Interviewer: What is the target, and where does the binder sit on it?

Designer: It is a Ysc84 actin-binding domain-containing protein from the Telluria group, possibly just one domain of it. The binder, a nanobody, is modelled against a helix bearing both charged and hydrophobic side chains, and a neighbouring segment from further along the chain.

Interviewer: The target sequence is: MNNSTLLALRWAAAALLAGPVLAHAQDAPRSDTTSAAARQSAAAERHVVQAISVVRQLDMDERMRVLLAAAKGVFIVPKYTRAAIGVGAQGGAGLLLLRTADGGWSQPVFYDTAGLSLGLQVGAQGGMLAFVLNNQKAVDAFMKKTSIALNAKAGLTVVNWNRMVQGSAGAGDVVAWSDSRGVFGDAASIELTGVRYNQNLNNAYYHRTLSASDIIDGKTSNPQANLLVQALSASTAAH

The starting nanobody is: DVQLQASGGGSVQAGGSLRLSCVASQNLSRFDYVGWYRQVPGSQRERVALILGSLKIYAGSVEGRFTISRDNAKNSIYLQMNNLKPEDSAVYYCRASGSGSYWGQGTQVTVSS

Predicted structure:
């Protein structure tokens, strides 16, 4: 005859367990959104730092400095790895920088390279990639589309740096370079596909929603990119 | 000891043409790149046109009007300058760069309005 007492005990225990403010007062979605943006910004910053290493490699060759001094832009893939059976870069990004009217360099524009393809069988090793844009037609391939294709179907010729400097391939609209001979081998021409504008990285890095044109036109800047821009400026300075 | 001798300069009216020549004392194939620069008094030399491998590079102000070429058999570098403008007036220097950087003594180009 004490069911009421047992019931009260059950309710008291349930009340103690109800300290359960977890689900309702917690701003987990806001916290998660802030953490995601912070992770994206940190990733973009790492890609910028890695791109500085690419520019320093390019700067080691006076011939490449001459090419870059005349270039309209450069697309940098700091870390290309071939996982298996022609799979492109894993978790990597590409950075586009264009020459400005005053002869400087723009802020970087980020691209997703998870699906990157070079249109040829490459070695099992990875490396750094750079694509030097020789003319406005090559620039337009990045600026007028969110999905990038540098190939004959797009009306563009991409040539191997080693073949171009030896005079055994034409100059092309784009010159493709790698720090590793195994990536392009002796191929006379290259393709670049499977590259897409990365809105999330650009938004996180610049702390607002922007187009590629907004970034290139200087409507934003991030001081964290200063060393990359300076490295390109130094590499392209006359002597 | 590489010697470069530039020639072909002169005076011309705006819209005219000139062809510059530069003869090297050694085989041009020894160099990484060759080309033409120009200098207006009181300014630094500026790059006009270069040949790097199969790539020809032009300053924006001369693109479409100037053509660089080379003839390795004659150890010569040429600059065909068409549709000349008063702002093209300068001393033009040829250059060969590789295991050293060598310059010609220059040739004057003067374009009248």

What holds them together?

Designer: All structures and binding outcomes here are computer predictions, not measurements. Residues are numbered sequentially along each chain, not by an antibody scheme. In the binder's CDR1 loop, D32 rests against target R63, while Y33 hydrogen-bonds to target E62 and touches V66. In CDR2, L52 lies across target R63, V66 and L67, S54 hydrogen-bonds to the target backbone, and L55 and I57 meet target A171 and A70, respectively.

Interviewer: What happens with S54T and I57F together?

Designer: The mutant is predicted to bind far worse than the start. Binder S54 originally hydrogen-bonds to the backbone of target M164 and A169 and touches G170, while I57 sits on target A70. Both replacements add bulk, which may crowd these spots, but the mutant has no reliable placement and neither mutation can be blamed alone.

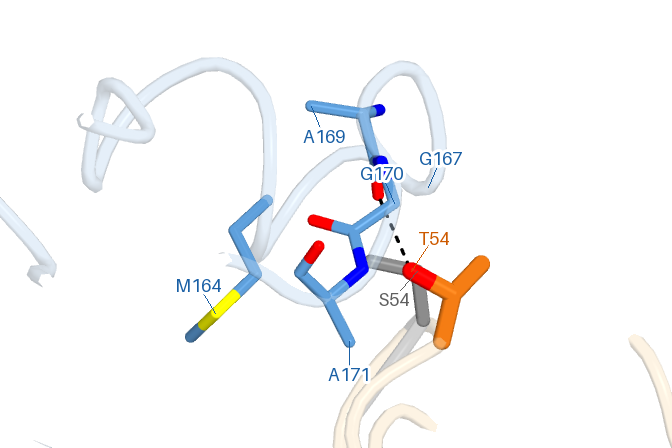
Binder S54T, with the old side chain gray, the new one orange, and target residues including M164, A169 and G170 blue. Here and below, any dashes link polar atoms that lie close in one sampled model; the text counts only contacts that most of the models share.

Interviewer: And L52W, in CDR2?

Designer: That is expected to hurt. The leucine fits against target V66, L67 and R63. Tryptophan is also hydrophobic, but its rigid rings may be too large for that space. Its own contacts are uncertain.

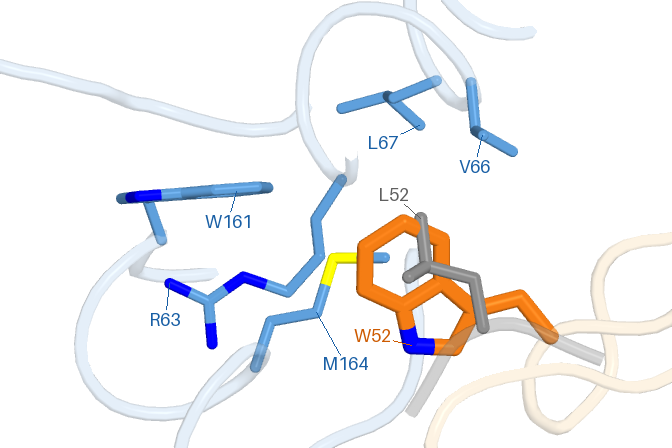
Binder L52W with target R63, V66, L67, W161 and M164.

Interviewer: What about G53A in CDR2 with S97E in CDR3?

Designer: The pair is predicted to be strongly deleterious. Binder G53 only grazes target M164, V165 and G167, and S97 brushes target E62. A glutamate there might repel E62, but that is an inference, with two mutations at once and no dependable structure.

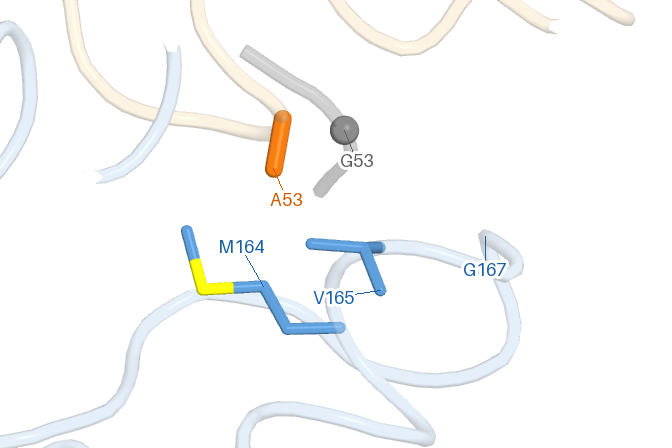
Binder G53A with target M164, V165 and G167.

Interviewer: How does L50E fare, in CDR2?

Designer: It is expected to be a much weaker binder. The leucine makes only light contact with target V66, and where the mutant would sit is unclear. Burying a charge beside a hydrophobic side chain is probably costly, because the glutamate must give up its water.

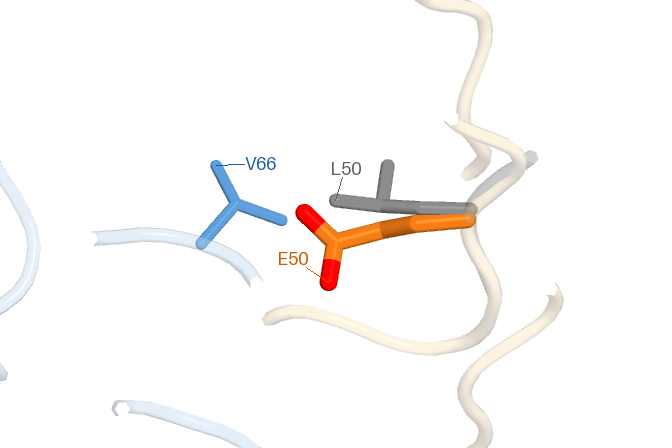
Binder L50E, laid onto the earlier design's pose, with target V66.

Interviewer: And Y33G combined with S54D?

Designer: Together they are predicted to be very harmful. Glycine removes the ring that covers target E62 and V66, along with its hydrogen bond. Aspartate brings a charge to where serine meets the backbone of target M164 and A169. Either could matter, and the mutant settles into no convincing arrangement.

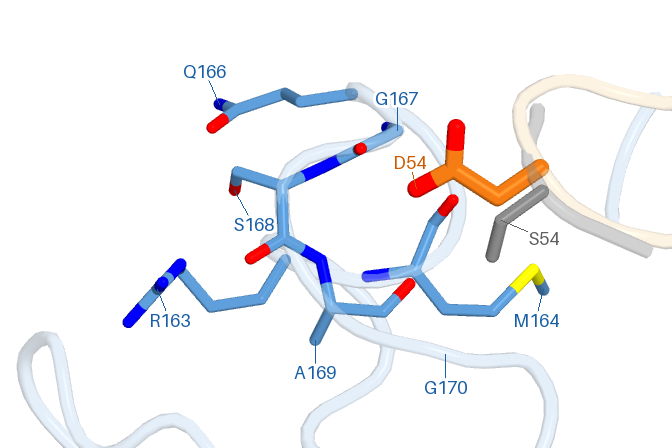
Binder S54D, laid onto the earlier design's pose, with target residues including M164, A169 and G170.

Interviewer: What does G53F do?

Designer: It is predicted to be neutral, so the start remains the running best. Where glycine hardly reaches the target, phenylalanine lies against its W161, M164 and V165, and binder D32 gains a salt bridge to target R63. However, binder S54 loses its hydrogen bonds and its contact with target G170. The gains and losses may cancel.

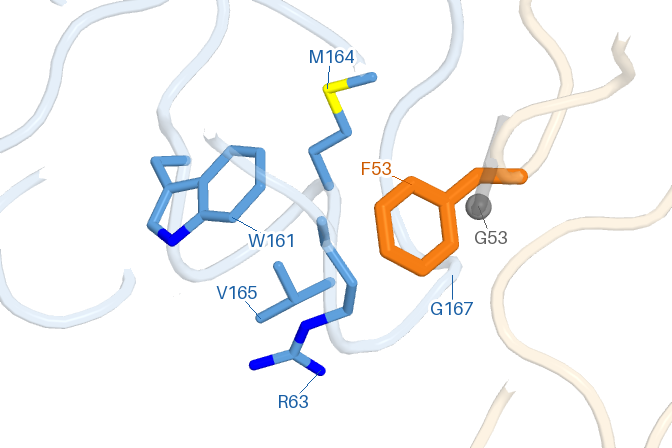
Binder G53F with target residues including R63, W161, M164 and V165.

Interviewer: How about L52I with S97D?

Designer: This mutant is predicted to bind far worse. Isoleucine branches closer to the backbone than leucine and may fit target R63, V66 and L67 less well. Aspartate, like the earlier glutamate, puts an acid near target E62. No trustworthy pose emerges, and the two effects cannot be separated.

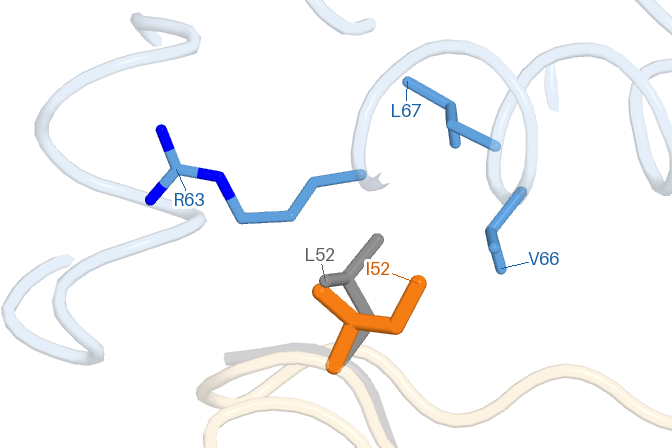
Binder L52I, laid onto the earlier design's pose, with target R63, V66 and L67.

Interviewer: What about Y33L, in CDR1?

Designer: It is predicted to be beneficial, and the mutant becomes the running best. Leucine gives up the tyrosine's hydrogen bond to target E62, but still touches E62 and V66 and adds R63. Binder D32 forms a salt bridge with R63, and framework residues Y37 and Q44 hydrogen-bond to target E62 and H239, respectively. Binder S54 loses its hold on target M164, A169 and G170. A smaller hydrophobic side chain may let the nanobody settle differently while preserving packing that glycine cannot offer.

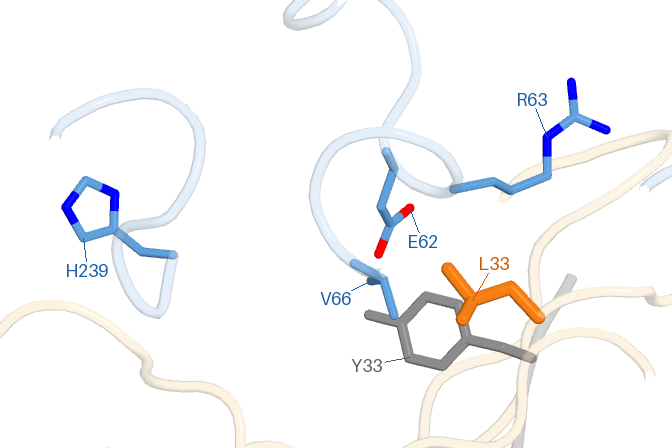
Binder Y33L with target E62, R63, V66 and H239.

Interviewer: With L33 in place, what does G98N do in CDR3?

Designer: It is expected to hurt badly, and is not kept. Neither residue has a stable target contact, so nothing local explains this. Elsewhere, binder Q44 loses target H239, and binder R47 loses a hydrogen bond to the backbone of target A237, which suggests an indirect shift in how the nanobody sits.

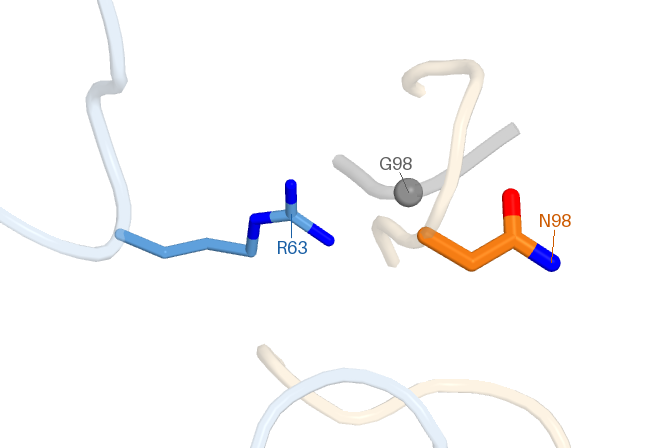
Binder G98N with target R63.

Interviewer: And G53F together with L55K?

Designer: This is expected to be a stronger binder, and both mutations join Y33L in the running best. Position 53 goes from no lasting contact to nestling against target W161, M164 and V165, a hydrophobic patch suited to an aromatic ring. Position 55 trades a glancing contact with target L67 for one with A70. Some packing disappears: binder L33 with target R63, L52 with M164, and I57 with V66. Binder S54 has already lost its hydrogen bonds, so the ring may cost less than before, but neither mutation is isolated in this background.

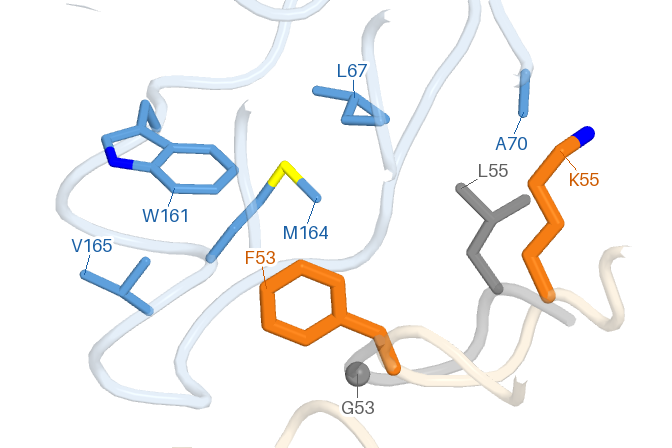
Binder G53F and L55K with target L67, A70, W161, M164 and V165.

Interviewer: What happens with F53Y?

Designer: The mutation is predicted to be deleterious, so phenylalanine stays. Tyrosine keeps target M164 and V165 and hydrogen-bonds to R63, but loses W161. Binder E46 and L52 pick up contacts with target A238 and M164, respectively. The hydroxyl may draw the ring away from the tryptophan, and an extra hydrogen bond need not repay lost packing.

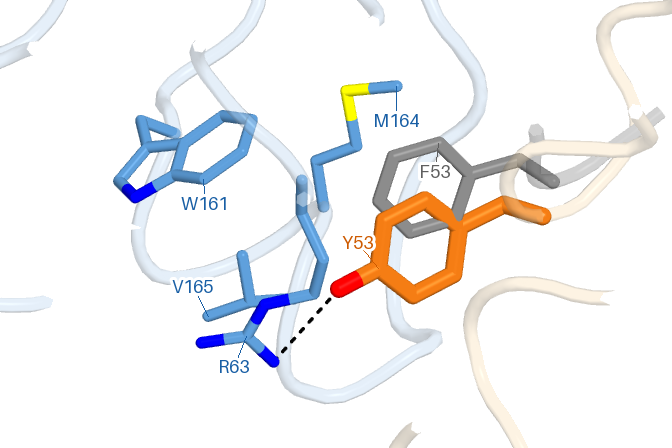
Binder F53Y with target R63, W161, M164 and V165.

Interviewer: And I57Q, in CDR2?

Designer: It is predicted to bind far worse than the running best. Both side chains touch target A70, and binder R47 even moves away from the like charge of target R65, so the contacts do not explain it. Possibly a polar amide is a poor partner for alanine's methyl group.

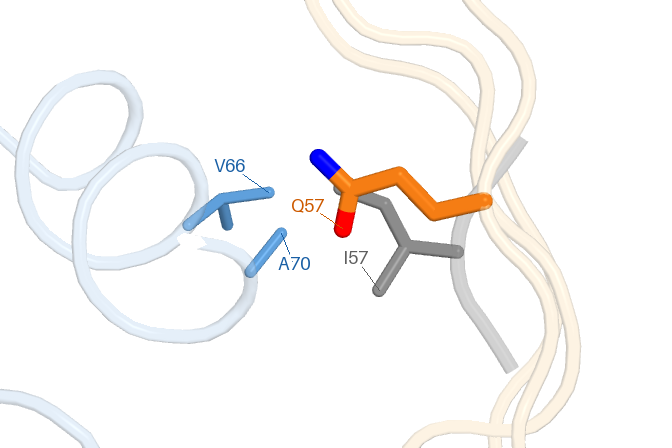
Binder I57Q with target V66 and A70.

Interviewer: What does G98N do now that F53 and K55 are present?

Designer: Here it is predicted to be harmless, though with no gain it is not carried forward. Glycine skims target R63, whereas the asparagine makes a backbone hydrogen bond to it. Binder L33 regains R63, and binder S101 hydrogen-bonds to target E62. The same mutation can fare very differently in another background.

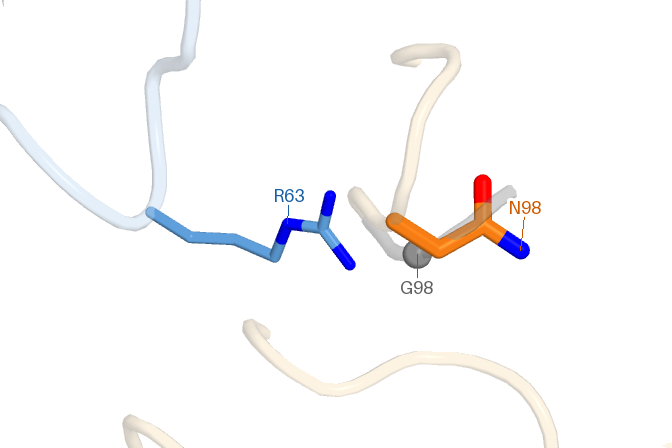
Binder G98N with target R63.

Interviewer: How about S54G, in CDR2?

Designer: It is predicted to be helpful, giving a new running best. Neither serine nor glycine holds a consistent target contact here, but binder F53 now also reaches target R63, and binder R47 leans on target V66. Glycine's flexibility may let the loop seat the neighbouring ring more comfortably.

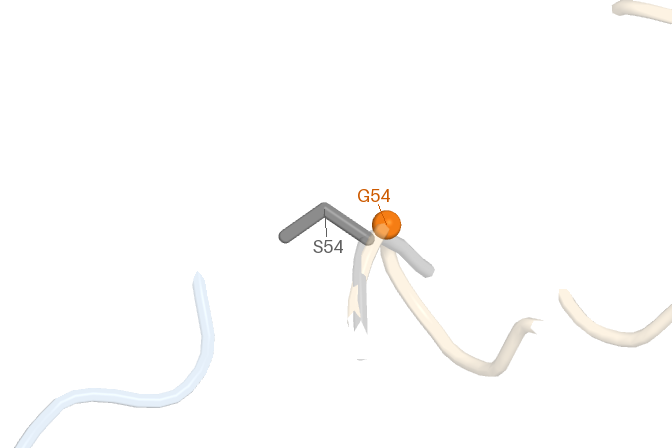
Binder S54G, with no target residue close enough to be drawn.

Interviewer: Which design is best overall?

Designer: The one carrying Y33L, G53F, S54G and L55K. It is predicted to bind far better than the start, and its interface is modelled with confidence. Its sequence is: DVQLQASGGGSVQAGGSLRLSCVASQNLSRFDLVGWYRQVPGSQRERVALILFGKKIYAGSVEGRFTISRDNAKNSIYLQMNNLKPEDSAVYYCRASGSGSYWGQGTQVTVSS

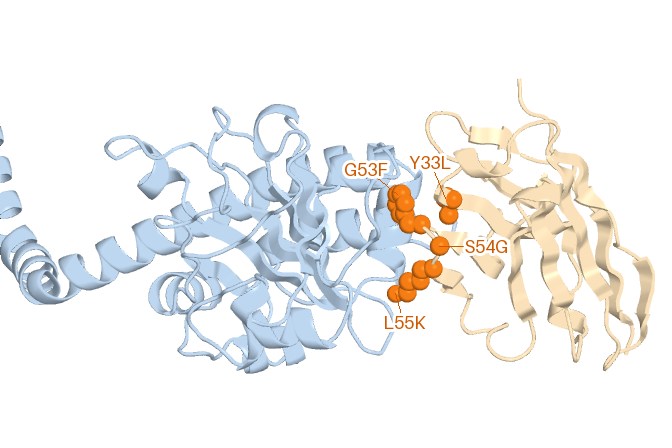
The whole final complex, with the target pale blue, the binder pale orange, and side chains that differ from the start as orange spheres.

Interviewer: So what does this target want from a binder?

Designer: The predictions favor a hydrophobic centre of well-fitted side chains: leucines at binder positions 33, 50 and 52 around target V66, isoleucine at 57 against target A70, and phenylalanine at 53 on target W161, M164 and V165, with a flexible glycine beside it at 54.

Polar partners surround that centre. Binder D32 forms a salt bridge with target R63, while target E62 takes a salt bridge from binder R95 and hydrogen bonds from Y37 and S97. Framework Q44 and R47 hold the target's tail, A237 to H239.

The predictions disfavor an acid at binder position 50, tryptophan at 52, tyrosine in place of phenylalanine at 53, and glutamine at 57. Acids at 97, near target E62, also look risky, though they appear only in double mutants. At 98, glycine is the safer choice, since asparagine is predicted to be neutral at best.